# Designing a nanobody against an SCO5918 family protein

A lone phenylalanine provides the only aromatic ring in this binding site on an SCO5918 family protein from Streptomycetaceae. It sits on a strand, and nearby helices and a short polar loop complete the surface.

The target sequence: MRCVIAGVAFDLTKDGVVAAMKGVKAEPATGVYVIVGRGHYPVKQVGEVVTGQDRRDFTATEVARAMTRLGFTVRDAAAEAAARELTPLEAASAMLGTPMSA

The starting binder, a 126-residue nanobody: EVQLLESGGGEVQPGGSLRLSCAASGFTFSTYRMSWYRQAPGKQREWVSTILKSGITGYAESVKGRFTISRDNAKNTLYLQMSSLRAEDTAVYYCAAVDEATVRGSINSPRAYDYWGQGTLVTVKP

Predicted starting complex, target first:
Amino acid sequence: MRCVIAGVAFDLTKDGVVAAMKGVKAEPATGVYVIVGRGHYPVKQVGEVVTGQDRRDFTATEVARAMTRLGFTVRDAAAEAAARELTPLEAASAMLGTPMSA
Amino acid sequence: EVQLLESGGGEVQPGGSLRLSCAASGFTFSTYRMSWYRQAPGKQREWVSTILKSGITGYAESVKGRFTISRDNAKNTLYLQMSSLRAEDTAVYYCAAVDEATVRGSINSPRAYDYWGQGTLVTVKP
């Protein structure tokens, strides 16, 4: 699958990303992260390892879209934490797309 | 001593194909990021393609779908298979290398590479 990251076209596969992340220690995942095997990797770390690009040269969104297209689970630790602080009704409303005060 | 030696350049008609090779010595080839660059007369050196230690490949927009980068770690050799060649592909082609453990810079920045070959000329003539 061809993915554009930092203005460069990469030929990526799910197996290729798994292989590239093998042996990589996960940084703390406090925002958007990718599940690769048993590891929860910040999306920016995945982008850096997989493409060899500087983190400043790409966005988290570019990498998250690429990882999702490849079939990886992408989550947002901050959004998950915020959702836990809502009442059950407020959490249900947020999941249905109704705006909520935090 | 690190050496990079390109070969396989020559004259070819438009639409033709060539395969470039870069023979590497003096370092652990399998741990290095390898790239092809090219420089036409009067122009700046232009990034063409990169193959990472992991085997992941990236291509410049101008060559994607026509060029294929590959490596043979057992033979310490980098390749560039070029097809559907055009006059604008005429240039000296350079092999470049950097250790991924020490690299500072993105794959398409020439300053990121520590070692360079002397180049091989590709001429596409009508």

Numbering is sequential along each chain and follows no antibody scheme. At the start, the binder's CDR2 lies along the target's strand, with Thr57 and Tyr59 making backbone-to-backbone hydrogen bonds to target Asp11 and Ala9. CDR3 reaches target Phe10 and the loop from Gly52 to Asp54, while framework Trp47 rests on target Val8.

Each mutant carries one or more swaps in the working design, meaning the best binder so far. All structures and effects on binding described here come from computer prediction, and none was measured at the bench.

Mutant 1. The I56L variant looks, in prediction, like a far worse binder than the starting design. Ile56 in CDR2 nestles against target Leu12 and Val50, but with leucine the nanobody cannot be placed reliably. The two side chains are equally large and similarly greasy, so the position of the branch probably matters.

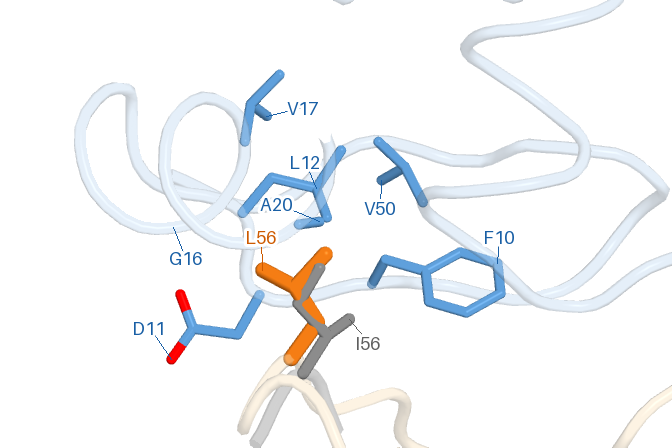
I56L near target Leu12 and Val50, with the old side chain gray, the new one orange and the target's residues blue. Only one of the repeated predictions is pictured each time, with dashes for its possible hydrogen bonds; some don't hold up in repeat predictions, and the text doesn't count them.

Mutant 2. Introduced into the binder, S106T/I107L gives a predicted affinity that is severely compromised. In CDR3, Ser106 hydrogen-bonds to target Gln53, Asp57 and the Asp54 backbone, while Ile107 lies against target Phe10 and Gly52. Both swaps are conservative, yet no convincing complex emerges, and either could be responsible.

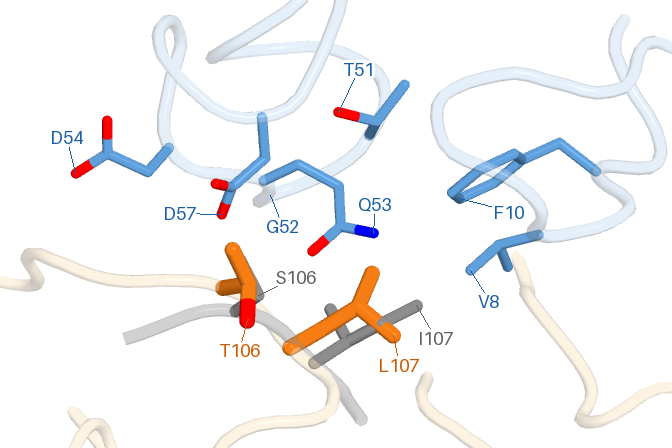
S106T/I107L with target Phe10, Gly52, Gln53 and Asp57.

Mutant 3. The L52S/S106K/N108K variant is expected to bind far less tightly than the working design. It removes Leu52, the CDR2 partner of target Thr51, and puts two long, positive side chains into CDR3, one in place of a hydrogen-bonding serine. Its placement becomes uncertain, and the three effects cannot be separated.

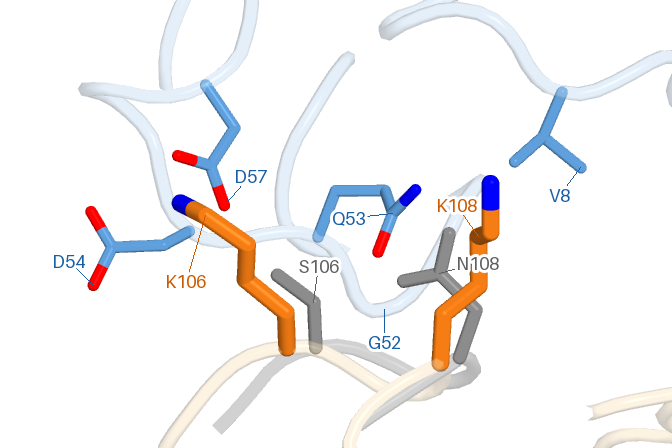
S106K/N108K laid onto the earlier design's pose, beside target Val8, Gln53 and Asp57.

Mutant 4. Under Y59M, predicted binding to the target is better. Methionine keeps this CDR2 position's backbone hydrogen bond to target Ala9, while binder Ser106 loses its bond to target Gln53. These contacts do not explain the gain. Y59M joins the working design.

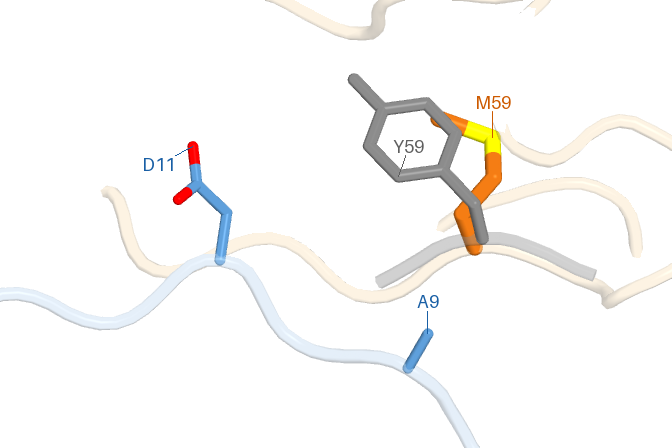
Y59M beside target Ala9 and Asp11.

Mutant 5. Against the working design, the N108Q variant roughly ties on predicted affinity. Asn108 in CDR3 only grazes target Val8 and Gln53, whereas the longer glutamine leans on the first and hydrogen-bonds to the second. The added contacts bring no clear benefit, so asparagine stays.

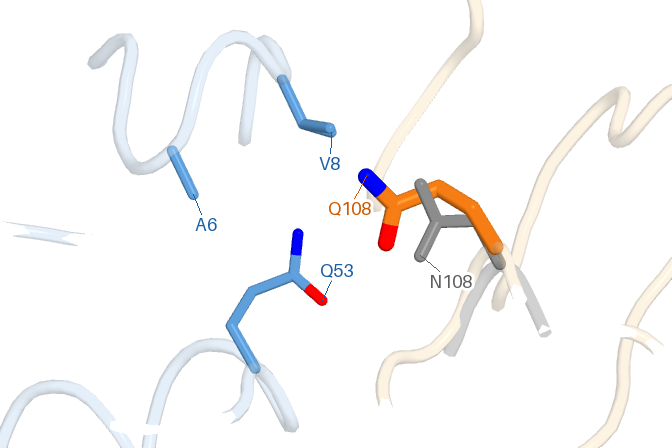
N108Q with target Ala6, Val8 and Gln53.

Mutant 6. The modelled N108D variant looks like a worse binder than the working design. Aspartate skims target Val8 and Gln53 just as asparagine does, and binder Arg33 gains a hydrogen bond to the target's Gly52 backbone. One possible cost is a negative charge at the interface with no positive partner.

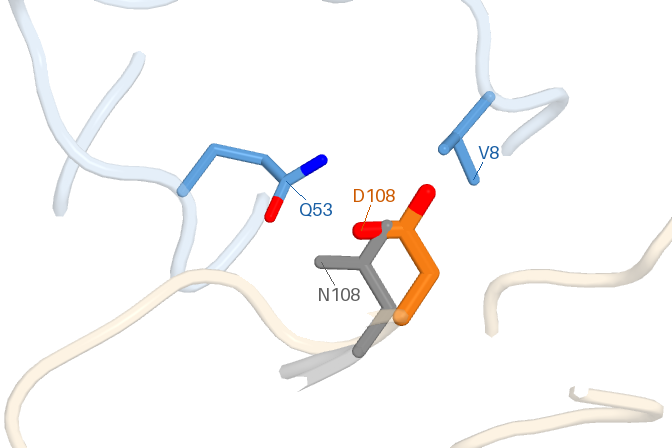
N108D beside target Val8 and Gln53.

Mutant 7. Placed in the binder, L52I gives a computed affinity that is greatly reduced. The CDR2 side chain shifts its contact from target Thr51 to Val50. New hydrogen bonds from binder Arg33 and Ser106 do not compensate, which suggests that leucine's fit against this helix matters more.

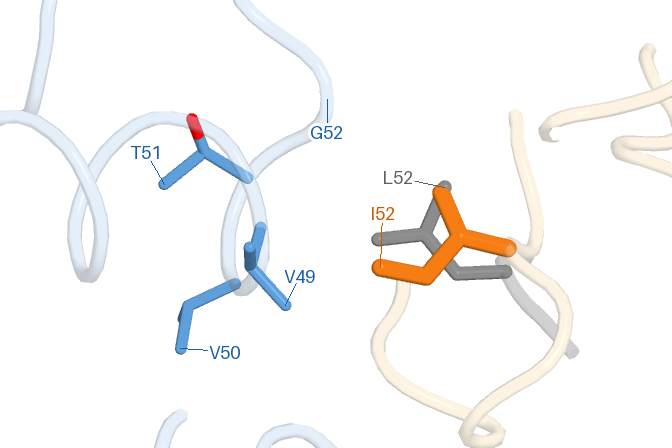
L52I with target Val49, Val50, Thr51 and Gly52.

Mutant 8. The complex between the target and the T57A/G58A/S106I variant is predicted to be less tight than that of the working design. In CDR2, Ala57 keeps the backbone bond to target Asp11, and Ala58 gains contact with target Phe10. Binder Ile106 makes only glancing contact, and neighbouring Ile107 loses its backbone bond to target Gln53, a plausible source of the decline.

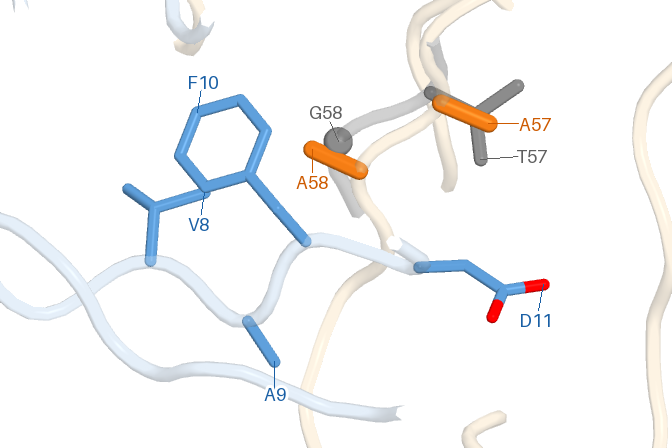
T57A/G58A along target Val8, Ala9, Phe10 and Asp11.

Mutant 9. Under I107M, modelled binding is far worse. Binder Ile107 covers target Phe10 and Gly52, and with methionine there is no dependable binding geometry. Both residues are hydrophobic, so this spot seems to need isoleucine's compact, branched shape as well.

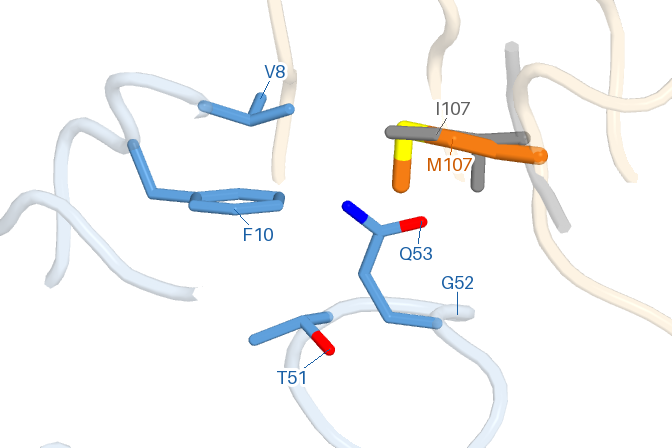
I107M beside target Phe10, Gly52 and Gln53.

Mutant 10. Against the working design, the R33K/I107N variant loses heavily on predicted affinity. Arg33 in CDR1 only brushes target Gly52, while the second swap puts a polar amide where a hydrocarbon met target Phe10. That seems the likelier reason the complex becomes poorly defined, though the pair does not isolate it.

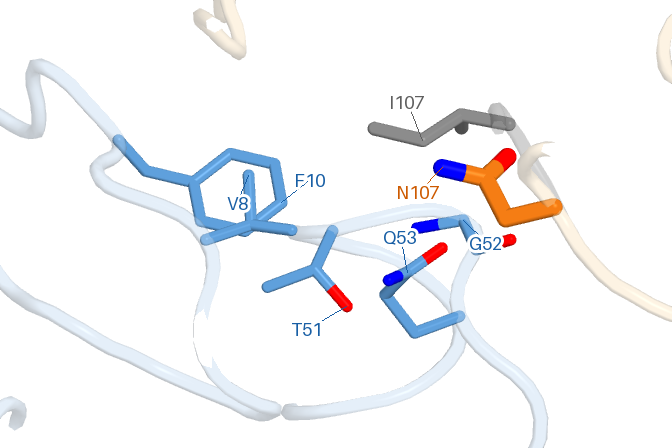
I107N overlaid on the earlier design's pose, near target Phe10 and Gly52.

Mutant 11. The M59Y/V103T/S106N variant looks like a better binder than the working design in the prediction. The restored Tyr59 keeps the backbone bond to target Ala9, and CDR3 position 103 has no lasting contact before or after. Where binder Ser106 had become only loosely engaged, Asn106 rests on target Gln53 and hydrogen-bonds to Asp57 and the Asp54 backbone. Binder Asn108 also gains a bond to target Gln53. This polar network may explain the gain, but no single swap can claim it, and all three are carried forward.

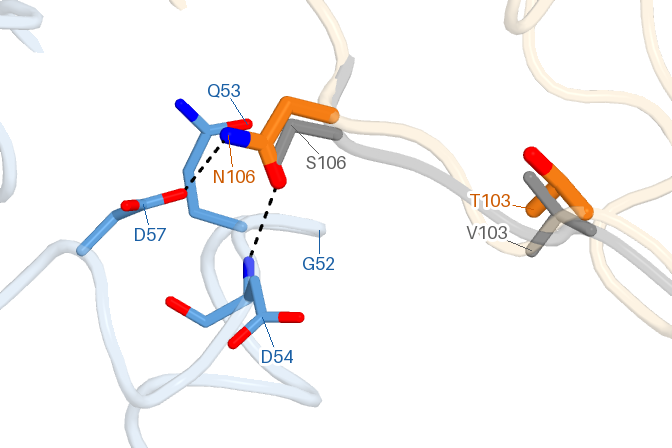
V103T/S106N with target Gln53, Asp54 and Asp57.

Mutant 12. Introduced together, Y59N/N106T/I107Q gives an expected affinity that is badly compromised. The swaps replace the binder's tyrosine beside target Ala9, remove the amide that reaches target Asp57, and offer target Phe10 a polar partner. The nanobody finds no clear seat, perhaps for several of these reasons.

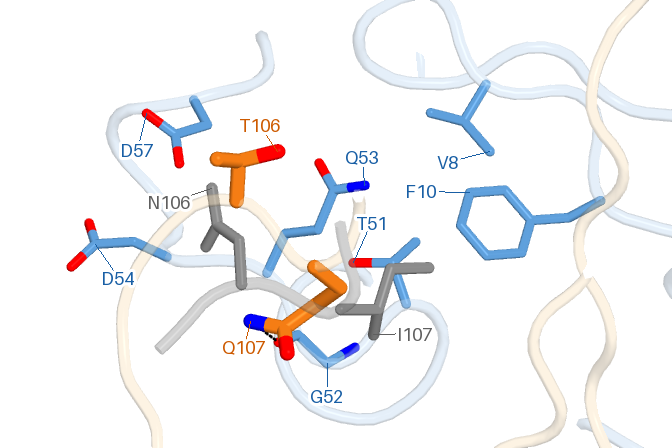
N106T/I107Q near target Phe10, Gln53 and Asp57.

Mutant 13. The T57R/G58L/I107H variant is computed to bind far less tightly than the working design. Two small CDR2 residues along the target's strand become bulky, and histidine replaces the isoleucine on target Phe10. Crowding and lost hydrophobic contact are both plausible, but the structure is too uncertain to tell.

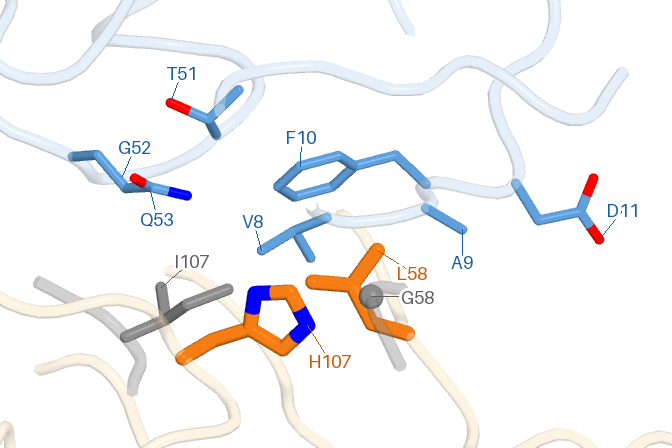
G58L/I107H with target Ala9, Phe10, Asp11 and Gly52.

Mutant 14. Under N106Y, binding is predicted to be much worse. Binder Asn106 fits against the target's loop and bonds to Asp54 and Asp57, whereas tyrosine yields no trustworthy complex. Its large ring probably cannot present a polar group at the same short range.

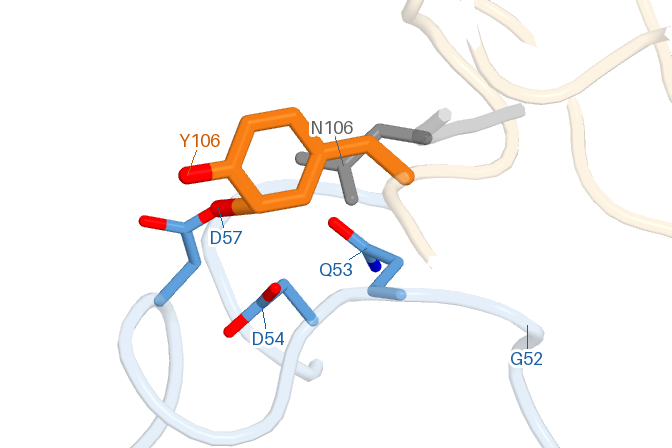
N106Y beside target Gln53, Asp54 and Asp57.

Mutant 15. Against the working design, the R33S/N106D variant loses by a wide margin on computed affinity. Binder position 106 trades a hydrogen-bond donor for a negative charge next to target Asp54 and Asp57, and the binding mode is left unresolved. Repulsion is a reasonable guess, although removing the binder's positive Arg33 may contribute.

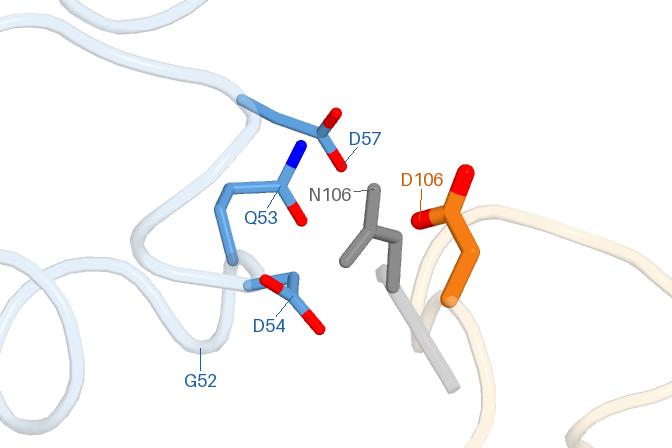
N106D superimposed on the earlier design's pose, near target Asp54 and Asp57.

Mutant 16. As modelled, the I107P variant looks like a far worse binder than the working design. Proline contacts target Val8 instead of Phe10, Gly52 and Gln53, and the backbone bond to Gln53 disappears. Binder Asn106 and Asn108 lose their hydrogen bonds too, while Arg104 settles against target Glu48 and Asp54. Proline, rigid and lacking a backbone NH, appears to reshape CDR3.

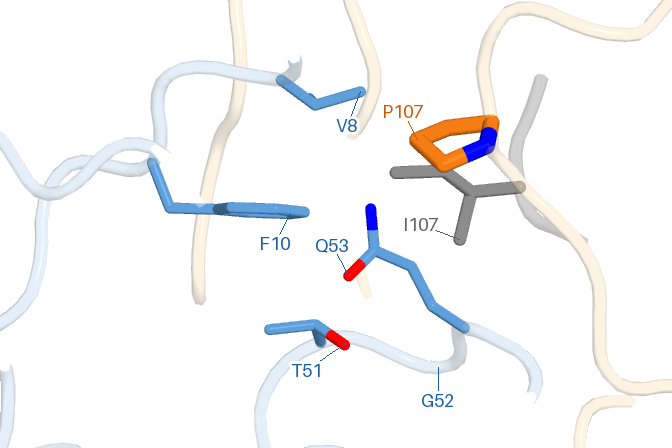
I107P with target Val8, Phe10 and Gln53.

Mutant 17. Built into the binder, N106V gives a predicted affinity that is sharply lower. Valine is close to asparagine in size, but its side chain cannot hydrogen-bond to target Asp54 or Asp57. No credible arrangement remains, which suggests that polarity matters here.

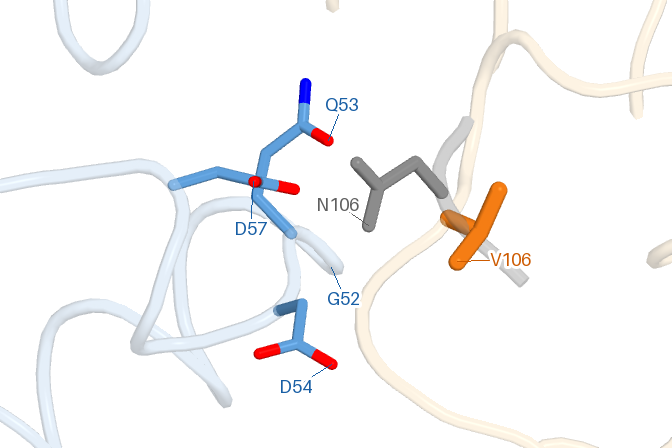
N106V near target Gln53, Asp54 and Asp57.

Mutant 18. The complex between the target and the T57A/P110E variant is expected to be tighter than that of the working design. Binder Ala57 retains the backbone bond to target Asp11, and neither proline nor glutamate at CDR3 position 110 stays in touch with the target. The contacts leave the improvement unexplained. Both swaps enter the working design.

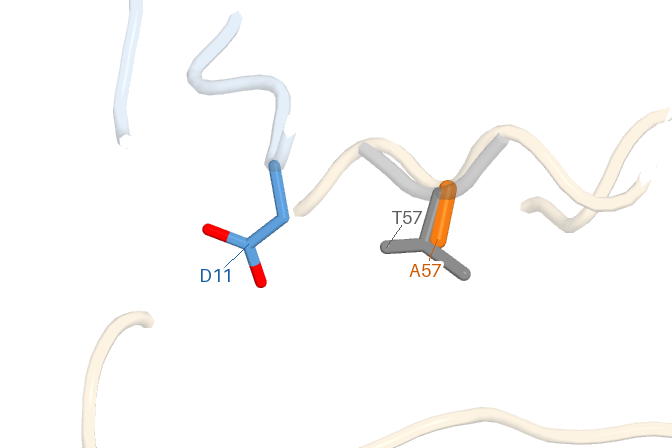
T57A beside target Asp11.

Mutant 19. Under L52V/A57I/G105H, computed binding is far worse. Binder Ile57 keeps the backbone bond to target Asp11, and His105, like the glycine before it, hardly meets target Gly52. The shorter Val52 gives up target Thr51 and only grazes Val50. That loss echoes L52I and may outweigh any relief from binder Lys64 no longer sitting near the like-charged target Arg2.

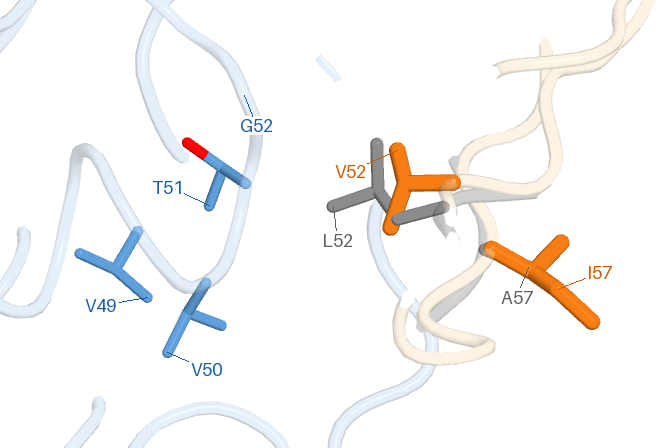
L52V/A57I with target Val50, Thr51 and Gly52.

The best design overall is mutant 18, which differs from the start by T57A/V103T/S106N/P110E. It is predicted to bind far better than the starting nanobody, and its interface is modelled with confidence.

Its sequence: EVQLLESGGGEVQPGGSLRLSCAASGFTFSTYRMSWYRQAPGKQREWVSTILKSGIAGYAESVKGRFTISRDNAKNTLYLQMSSLRAEDTAVYYCAAVDEATTRGNINSERAYDYWGQGTLVTVKP

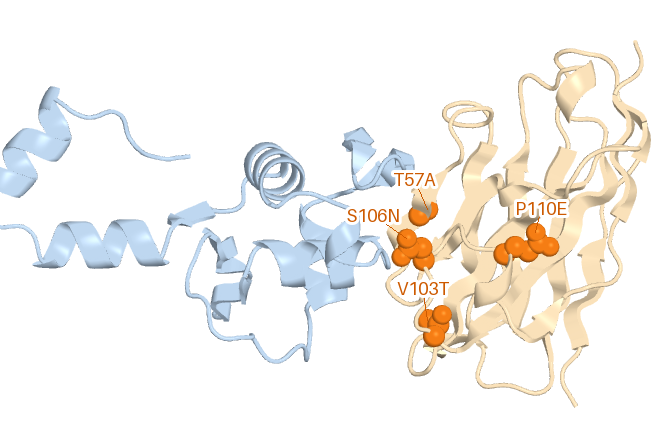
The whole final complex, with the target pale blue, the binder pale orange and the T57A/V103T/S106N/P110E side chains as orange spheres.

The predictions favor a binder that meets this target with precisely shaped hydrophobic side chains: Ile107 on target Phe10 and Gly52, Ile56 on target Leu12 and Val50, and Leu52 on target Thr51. At each position, even a close chemical relative fares far worse. Binder Trp47 and Ser54 add contacts with target Val8 and Ala20, though neither is tested.

Along the target's strand, binder positions 57 and 59 bond through their backbones and allow some variety, with alanine or threonine at 57 and tyrosine or methionine at 59. At the target's polar loop, the predictions favor a small, neutral hydrogen-bond donor at binder position 106, asparagine in the best design, and a neutral amide at 108. They argue against bulky or hydrophobic residues at 106, negative charge at 108 and probably 106, and replacing Leu52, Ile56 or Ile107, however conservative the swap appears.